The target is an archaeal DUF1947 domain-containing protein.

Target sequence: MARAGRELKLKGRHRLKEKEARRILEGLKENFGIELEEESLDIARLGEVEVILSRKEPLLFRRPGEVWVPTLYLLLKHPEAKRRVTVDMGGVKAVSGGANVMAPGVVDCYREVKEGDIVWVADERHGRPLAVGVALMDSEKMVRERRGVAVKSLHHVGDRIWEIGAETS

Starting minibinder sequence: PPPPLSPEELRLIRRYAELLHDGEAGSAAAREARESFRQVMARHGVPVDDGTSPYEAVERLRAKHPAQKEKLDQILLLLIPLQ

Predicted starting complex, target first:
């Protein structure tokens, strides 16, 4: 079966304006504690999604009018980023494949997470990012609730955003 | 110090990880990719047999090549579901 996004290509790639780049960098620092090292950022479209890139690596994406979402490529560079949700090993396969995070699978949650926040999901054993999504519960509920969806998945390994950076040439 | 992984070697390792991630472990493509993976890993001092976890093999390779950790971490993400 072909991977998601193989039939779509980036369009309209151009250099992100300096003022816009500064706003994005400020948001990353505020929300995730990420200080981005790339100084030259481009913006492009993949279908209805806007993507911010450095060279071949997608760092952020969003639907127009929504907030910027960090990619797994960016989170790999920042393992101490804020807004981490840790899941038990029983949920890793499903979440890596794009499933939502169910509350019983949550082991830990960054203390300042609120409902509606963009969060990233890591496995308990290795601490590696599996997915990025929207918190549907705040940090206290996430670890206390034994039912319901804790994180709605937006981005996972092997999806169309991932495929942008998978090209090696 | 071990020689760095070449771009072709990284591509071969990644190809096998992608086939495993896509559920194609039993395919002819995966058998060919597994042999290439094994040869690359052996060249870099990471022996792989039928009992060796691909994830753990790539982790050992990453430890030998810290300057190339970014690409190897991406490959590890493809292999996490196998753990």
């Amino acid at each position: 079966m072909a991977r998601a996004g193989r039939e779509l290509k980036l369009k309209g790639r151009h250099r992100l304006k300096e003022k816009e780049a500064r706003r994005i960098l400020e948001g990353l620092k505020e929300n995730f504690g990420i200080e981005l090292e790339e100084e030259s950022l481009d913006i492009a479209r993949l279908g209805e999604v806007e993507v911010i890139l450095s060279r071949k690596e997608p760092l952020l994406f969003r639907r127009p009018g929504e907030v910027w979402v960090p990619t797994l490529y960016l989170l790999l560079k920042h393992p101490e980023a804020k807004r981490r949700v840790t899941v038990d090993m029983g949920g890793v396969k499903a979440v890596s494949g794009g499933a939502n995070v169910m509350a019983p699978g949550v082991v830990d949650c960054y203390r300042e997470v609120k409902e509606g926040d963009i969060v990233w999901v890591a496995d308990e054993r290795h601490g590696r990012p599996l997915a990025v999504g929207v918190a549907l519960m705040d940090s206290e509920k996430m670890v206390r609730e034994r039912r319901g969806v804790a994180v709605k998945s937006l981005h996972h390994v092997g999806d169309r955003i991932w495929e942008i950076g998978a090209e090696t040439s | 110090p071990p020689p760095p992984l070449s771009p072709e070697e990284l591509r071969l390792i990644r190809r096998y990880a992608e086939l495993l991630h896509d559920g194609e472990a039993g395919s002819a493509a995966a058998r060919e990719a597994r042999e290439s993976f094994r040869q690359v890993m052996a060249r870099h001092g990471v022996p792989v047999d039928d009992g060796t976890s691909p994830y753990e093999a790539v982790e050992r390779l990453r430890a030998k090549h810290p300057a190339q950790k970014e690409k190897l971490d991406q490959i590890l993400l493809l292999l996490i579901p196998l753990q």

All structures and binding effects described here are model predictions, not experimental findings.

Binder Y55 hydrogen-bonds to target H126 and R128, while binder I80 rests against target R128 and L130. Is a design with Y55→R and I80→A predicted to be affinity-enhancing, affinity-reducing or neutral?

Strongly affinity-reducing, in the prediction, and no reliable bound structure emerges. The new arginine may repel target R128, and alanine offers less nonpolar surface, but the two effects cannot be separated here.

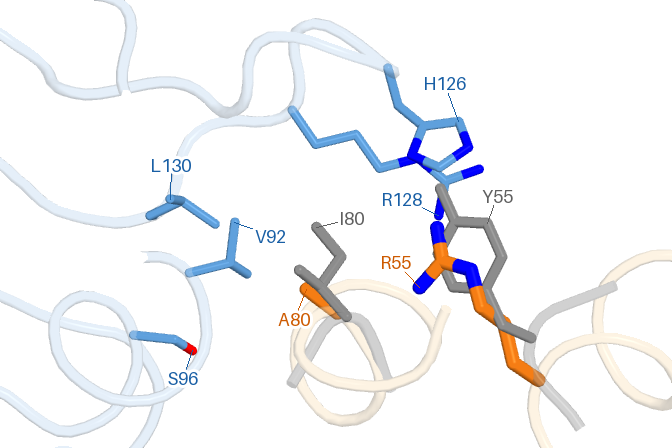
Y55→R and I80→A near target V92, S96, H126, R128 and L130, with old side chains gray, new ones orange and target residues blue. In every panel, a dashed line is a polar contact in that particular model; the text goes by what most predictions agree on, which may be fewer bonds.

Binder D73, on helix 4, touches target L76 and forms a salt bridge with target R128. How does D73→I affect recognition of the target?

Predicted recognition suffers badly, and the binder can no longer be placed with confidence. Isoleucine cannot pair with arginine, so the starting design probably depends on that charge pair.

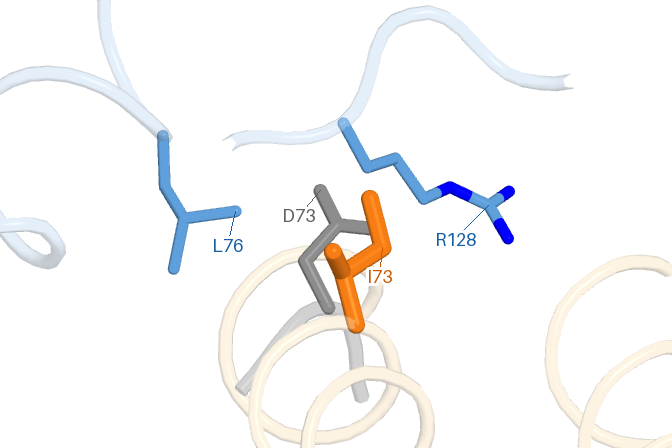
D73→I beside target L76 and R128.

Claim: D73→E, which lengthens the binder's acidic side chain next to target L76 and R128, gives a better binder than the running best. Agree or disagree?

Disagree; it is predicted to bind worse. Glutamate keeps the salt bridge but leaves target L76, and binder Y55 loses its contacts with target H126. The extra methylene seems to disturb the local fit in this design.

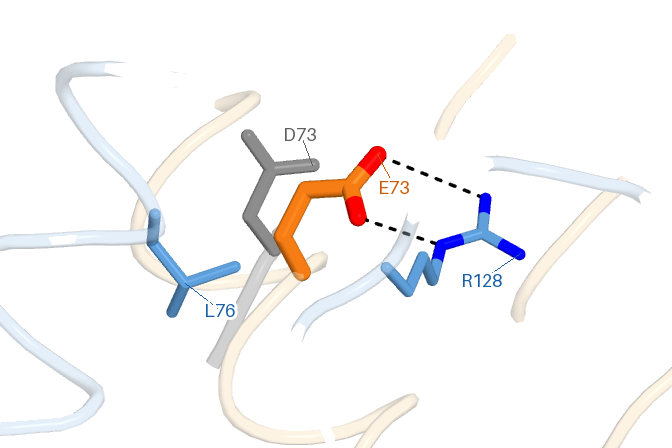
D73→E with target L76 and R128.

On helix 4, binder E70 pairs with target K77, and binder L77 nestles among target L76, R128, V157 and W162. Do E70→D and L77→N together enhance affinity, reduce it or leave it alone?

They sharply reduce the computed affinity, leaving no trustworthy complex. A polar amide probably suits leucine's largely nonpolar surroundings poorly, though the shorter acid may also contribute.

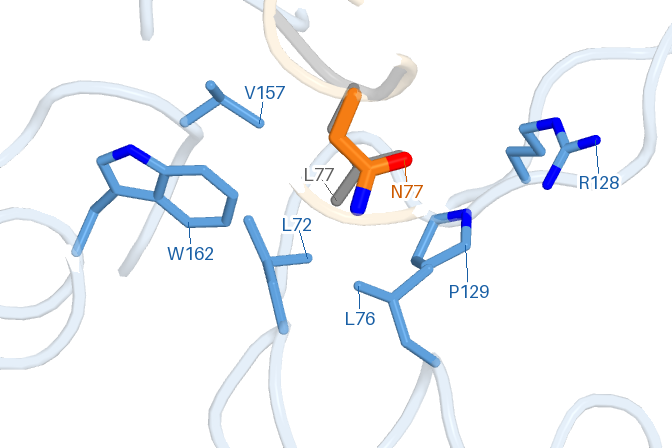
L77→N laid onto the earlier design's pose, among target L72, L76, R128, P129, V157 and W162.

What happens to recognition when E70→K alone reverses the charge of the binder residue that forms a salt bridge with target K77?

Recognition is predicted to suffer, and the binding geometry becomes uncertain. A plausible cause is that the new lysine brings a positive charge close to the target's own lysine.

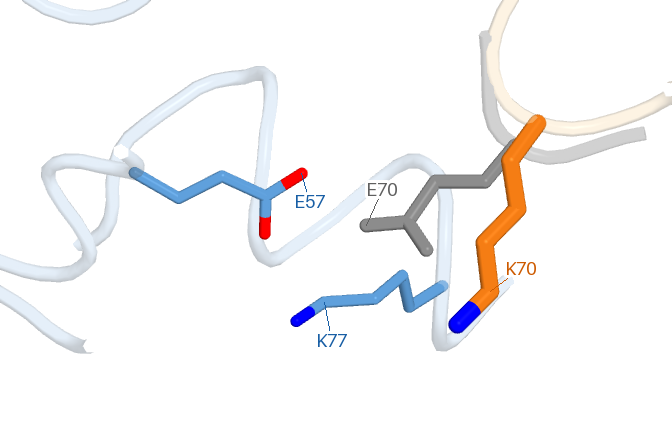
E70→K near target E57 and K77.

D73→S puts a small polar group where the binder's aspartate meets target L76 and R128. Would you agree that this design outperforms the running best?

No; modelled binding is far worse, with no dependable structure to inspect. Serine and isoleucine both cost more than glutamate, which suggests that the starting design values a negative charge here and that polarity alone is insufficient.

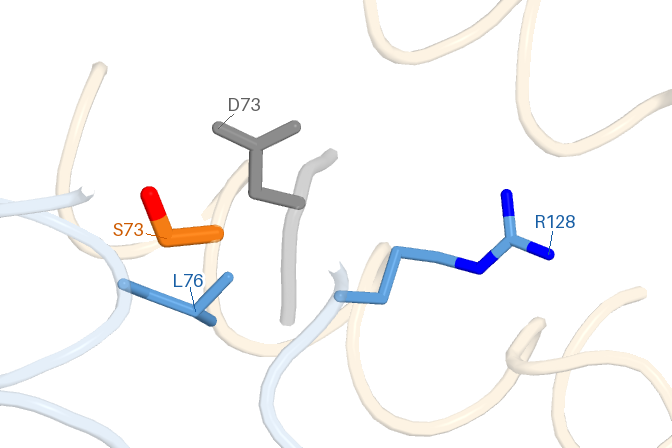
D73→S next to target L76 and R128.

How would you classify L77→S, a lone mutation of the binder leucine that contacts target L76, R128, V157 and W162: enhancing, reducing or neutral?

It greatly reduces predicted affinity, and the model finds no convincing way to seat the binder. This time the loss belongs to position 77 alone. Serine is probably too small and too polar to fill the hollow that leucine occupies.

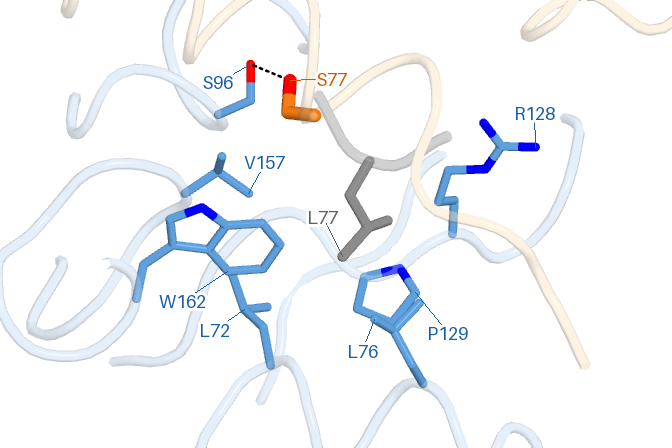
L77→S among target L72, L76, S96, R128, P129, V157 and W162.

The neighboring binder residue, L78, lies against target V157 and W162. Can you work out the effect of L78→Y on recognition?

Predicted recognition improves greatly, and this design becomes the running best. Tyrosine keeps both contacts and adds a hydrogen bond to target W162. Elsewhere, binder H21 gains hydrogen bonds to target S96 and binder I80 reaches target D123, while binder R14 leaves target A166. The broad aromatic ring likely covers the valine and tryptophan better than leucine does.

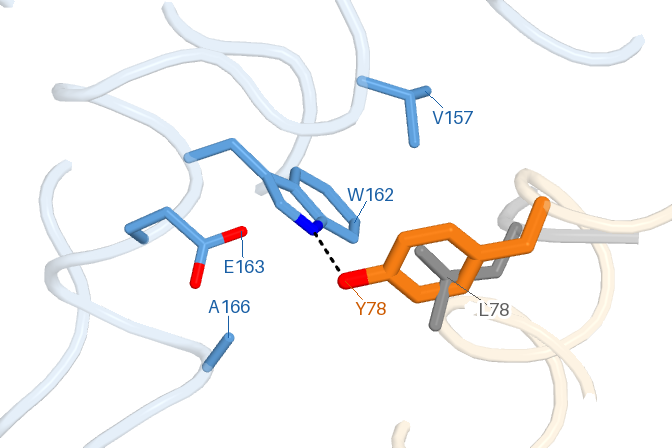
L78→Y with target V157, W162, E163 and A166.

With Y78 in place, binder P81 sits against target V92, K93 and S96 at the end of helix 4. Claim: P81→L makes a better binder. Agree or disagree?

Disagree; computed binding is worse. Leucine retains only target K93. Binder Q83 picks up target M89 and D123, but binder H21 loses its hydrogen bonds to target S96. Proline's compact ring appears to fit this surface more closely.

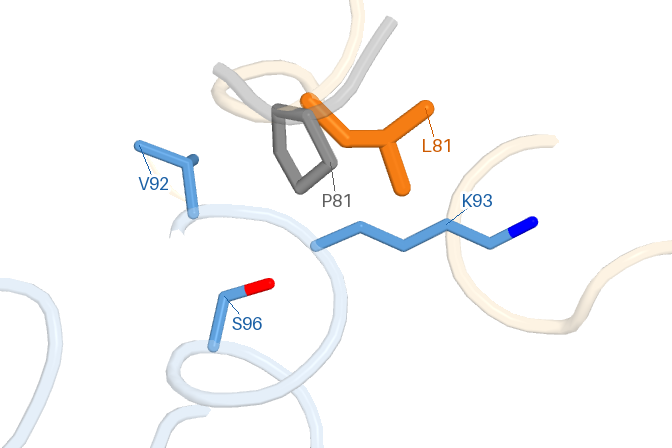
P81→L beside target V92, K93 and S96.

Binder L77 contacts target L76, R128, P129, V157 and W162, and binder Y78 shares the last two. Is the combination of L77→F and Y78→H affinity-enhancing, affinity-reducing or neutral?

Heavily affinity-reducing, according to the model, which yields no credible bound arrangement. Phenylalanine may crowd the hollow, and histidine may be too polar for the adjoining patch. Either or both could be responsible.

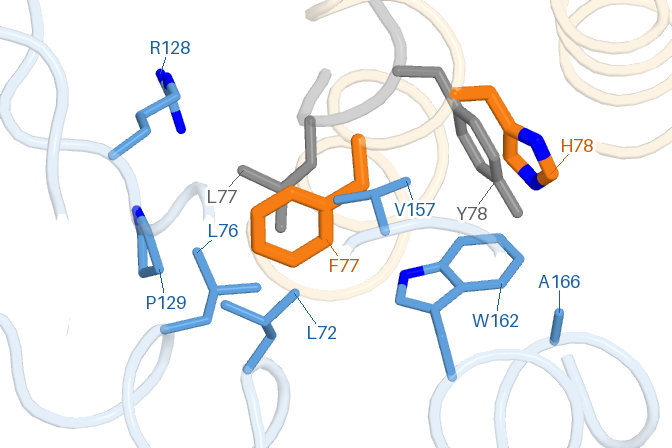
L77→F and Y78→H among target L72, L76, R128, P129, V157, W162 and A166.

In the running best, binder E70 lies close to the like-charged target E57. How might E70→Y change recognition?

Recognition is expected to improve, so Y70 is carried forward with Y78. The ring lies against target E57, L76 and K77, and the residue hydrogen-bonds to target E57 and the backbone of target Y73. Binder K71 gains a salt bridge with target E167 and binder Q83 meets target M89, although binder H21 lets go of target S96. The benefit probably comes from exchanging charge repulsion for packing and hydrogen bonding.

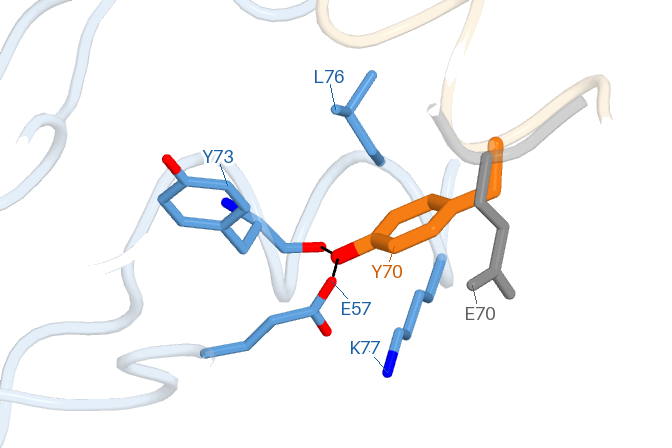
E70→Y with target E57, Y73, L76 and K77.

Binder Y78 covers target V157 and W162 and hydrogen-bonds to the latter. True or false: removing its hydroxyl through Y78→F improves on the running best?

False; predicted binding is about equal, and Y78 stays. Phenylalanine keeps both packing partners and adds target R3 and G158. Binder H21 regains a hydrogen bond to target S96, while binder Q83 leaves target M89. The tie suggests that the aromatic ring matters more than the hydroxyl.

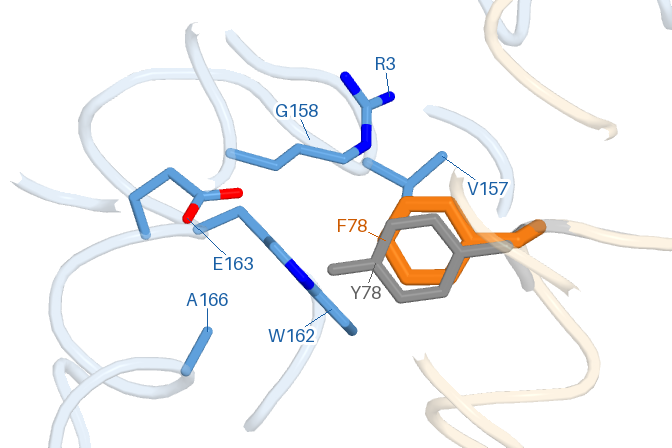
Y78→F near target R3, V157, G158, W162, E163 and A166.

Binder Q74, in helix 4, leans on target Y73, L76 and W162. Does Q74→K count as enhancing, reducing or neutral for affinity?

Neutral in the prediction, so Q74 remains. Lysine preserves that packing and adds a salt bridge with target E57 and a hydrogen bond to target T168. However, binder Y70 loses its bond to the backbone of target Y73, and binder K71 parts from target E167. The gains and losses may simply cancel.

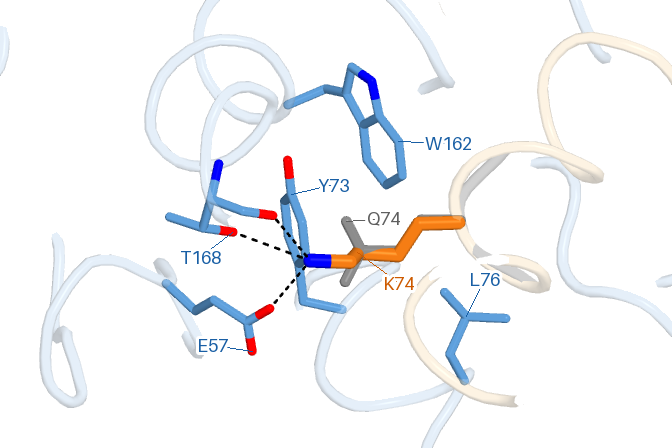
Q74→K among target E57, Y73, L76, W162 and T168.

Binder D73 still forms its salt bridge with target R128. What does D73→E do to recognition now that the binder carries Y70 and Y78?

Modelled recognition looks essentially the same, and D73 is retained. Glutamate only grazes target L76 and R128. Since the same mutation sets back the starting design, the two tyrosines may make the interface less reliant on this position.

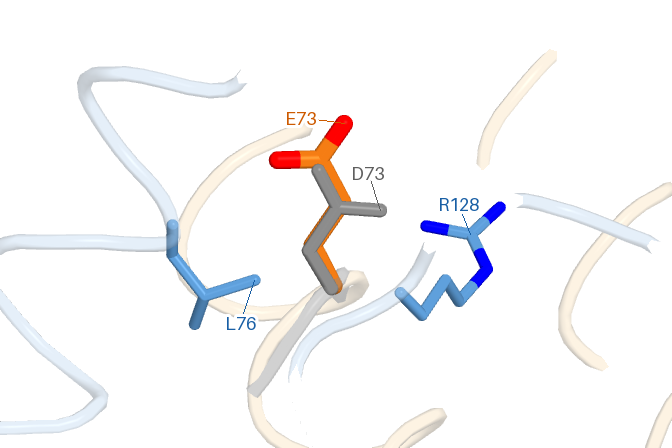
D73→E alongside target L76 and R128.

Claim: L77→E, which places an acid where the binder's leucine touches target L76, R128, P129, V157 and W162, beats the running best. Agree or disagree?

Disagree; it is predicted to bind far worse, and its placement is unresolved. Despite the nearby arginine, burying a charge among nonpolar groups is probably costly. Even the improved interface appears to need this leucine.

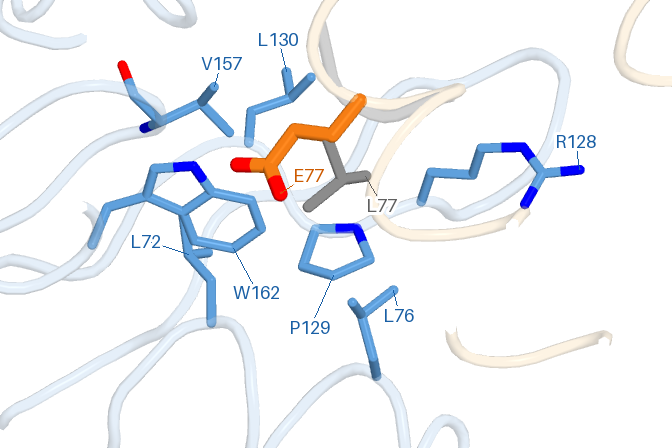
L77→E laid onto the earlier design's pose, with target L72, L76, R128, P129, L130, V157 and W162.

Binder E18, on helix 1, has no lasting target contact in the running best, while binder I80 touches target V92, D123, R128 and L130. Would you call a design with E18→R and I80→V affinity-enhancing, affinity-reducing or neutral?

Affinity-enhancing, as computed, and both mutations join the running best. Arginine forms a salt bridge with target E163, and valine keeps all of isoleucine's partners. The new charge pair is a plausible explanation, but neither mutation is tested alone, so the credit cannot be assigned.

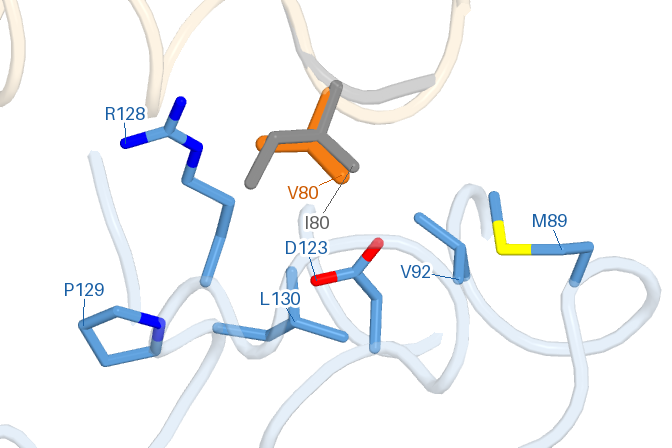
I80→V among target M89, V92, D123, R128, P129 and L130.

Also on helix 1, binder R11 has no consistent partner, whereas binder H21 touches target V157 and hydrogen-bonds to its backbone. How do R11→N and H21→L together affect recognition?

Predicted recognition is essentially unchanged, and neither mutation is kept. Asparagine reaches target S169, while the new leucine makes no persistent contact. Packing also shifts along helix 4: binder L77, for example, trades target P129 for L72, and binder V80 trades target V92 for S96. These exchanges may offset one another.

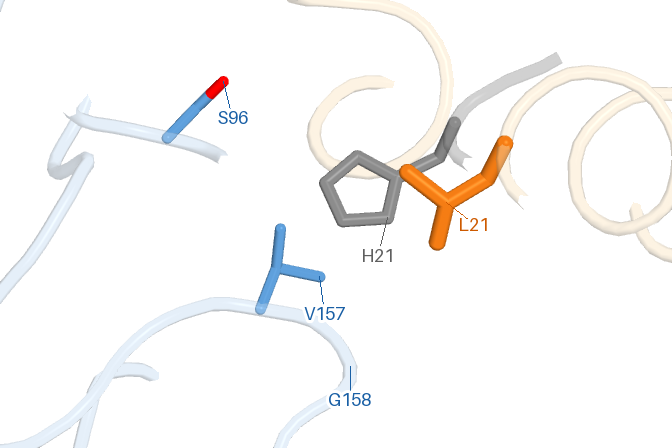
H21→L near target S96, V157 and G158.

The best design overall carries E18→R, E70→Y, L78→Y and I80→V. It is predicted to bind far better than the starting design, with a confidently modelled interface.

Final sequence: PPPPLSPEELRLIRRYARLLHDGEAGSAAAREARESFRQVMARHGVPVDDGTSPYEAVERLRAKHPAQKYKLDQILLYLVPLQ

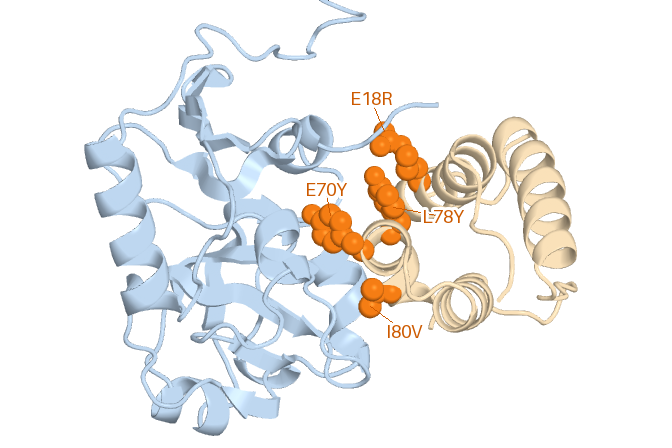
The whole final complex, with the target pale blue, the binder pale orange and side chains that differ from the start as orange spheres.

The predictions favor a binder whose helix 4 covers the target's nonpolar surface around L76, V157 and W162. Leucine at binder position 77 appears central, since every design that replaces it fares far worse. Beside it, position 78 prefers an aromatic ring, either tyrosine or phenylalanine, and position 70 benefits from a tyrosine facing target E57 and K77. Binder position 74 accepts glutamine or lysine, position 80 accommodates isoleucine or valine, and position 81 prefers proline to leucine.

Around this core, the favored design complements the target's charged and polar groups. Binder Y55 hydrogen-bonds to target H126 and R128, binder E59 and D73 pair with target R128, and binder R18, introduced together with V80, pairs with target E163. The predictions argue against small polar or acidic residues at binder position 77, lysine at 70 and the pairing of arginine at 55 with alanine at 80. At least in the starting design, they also disfavor giving up the aspartate at 73.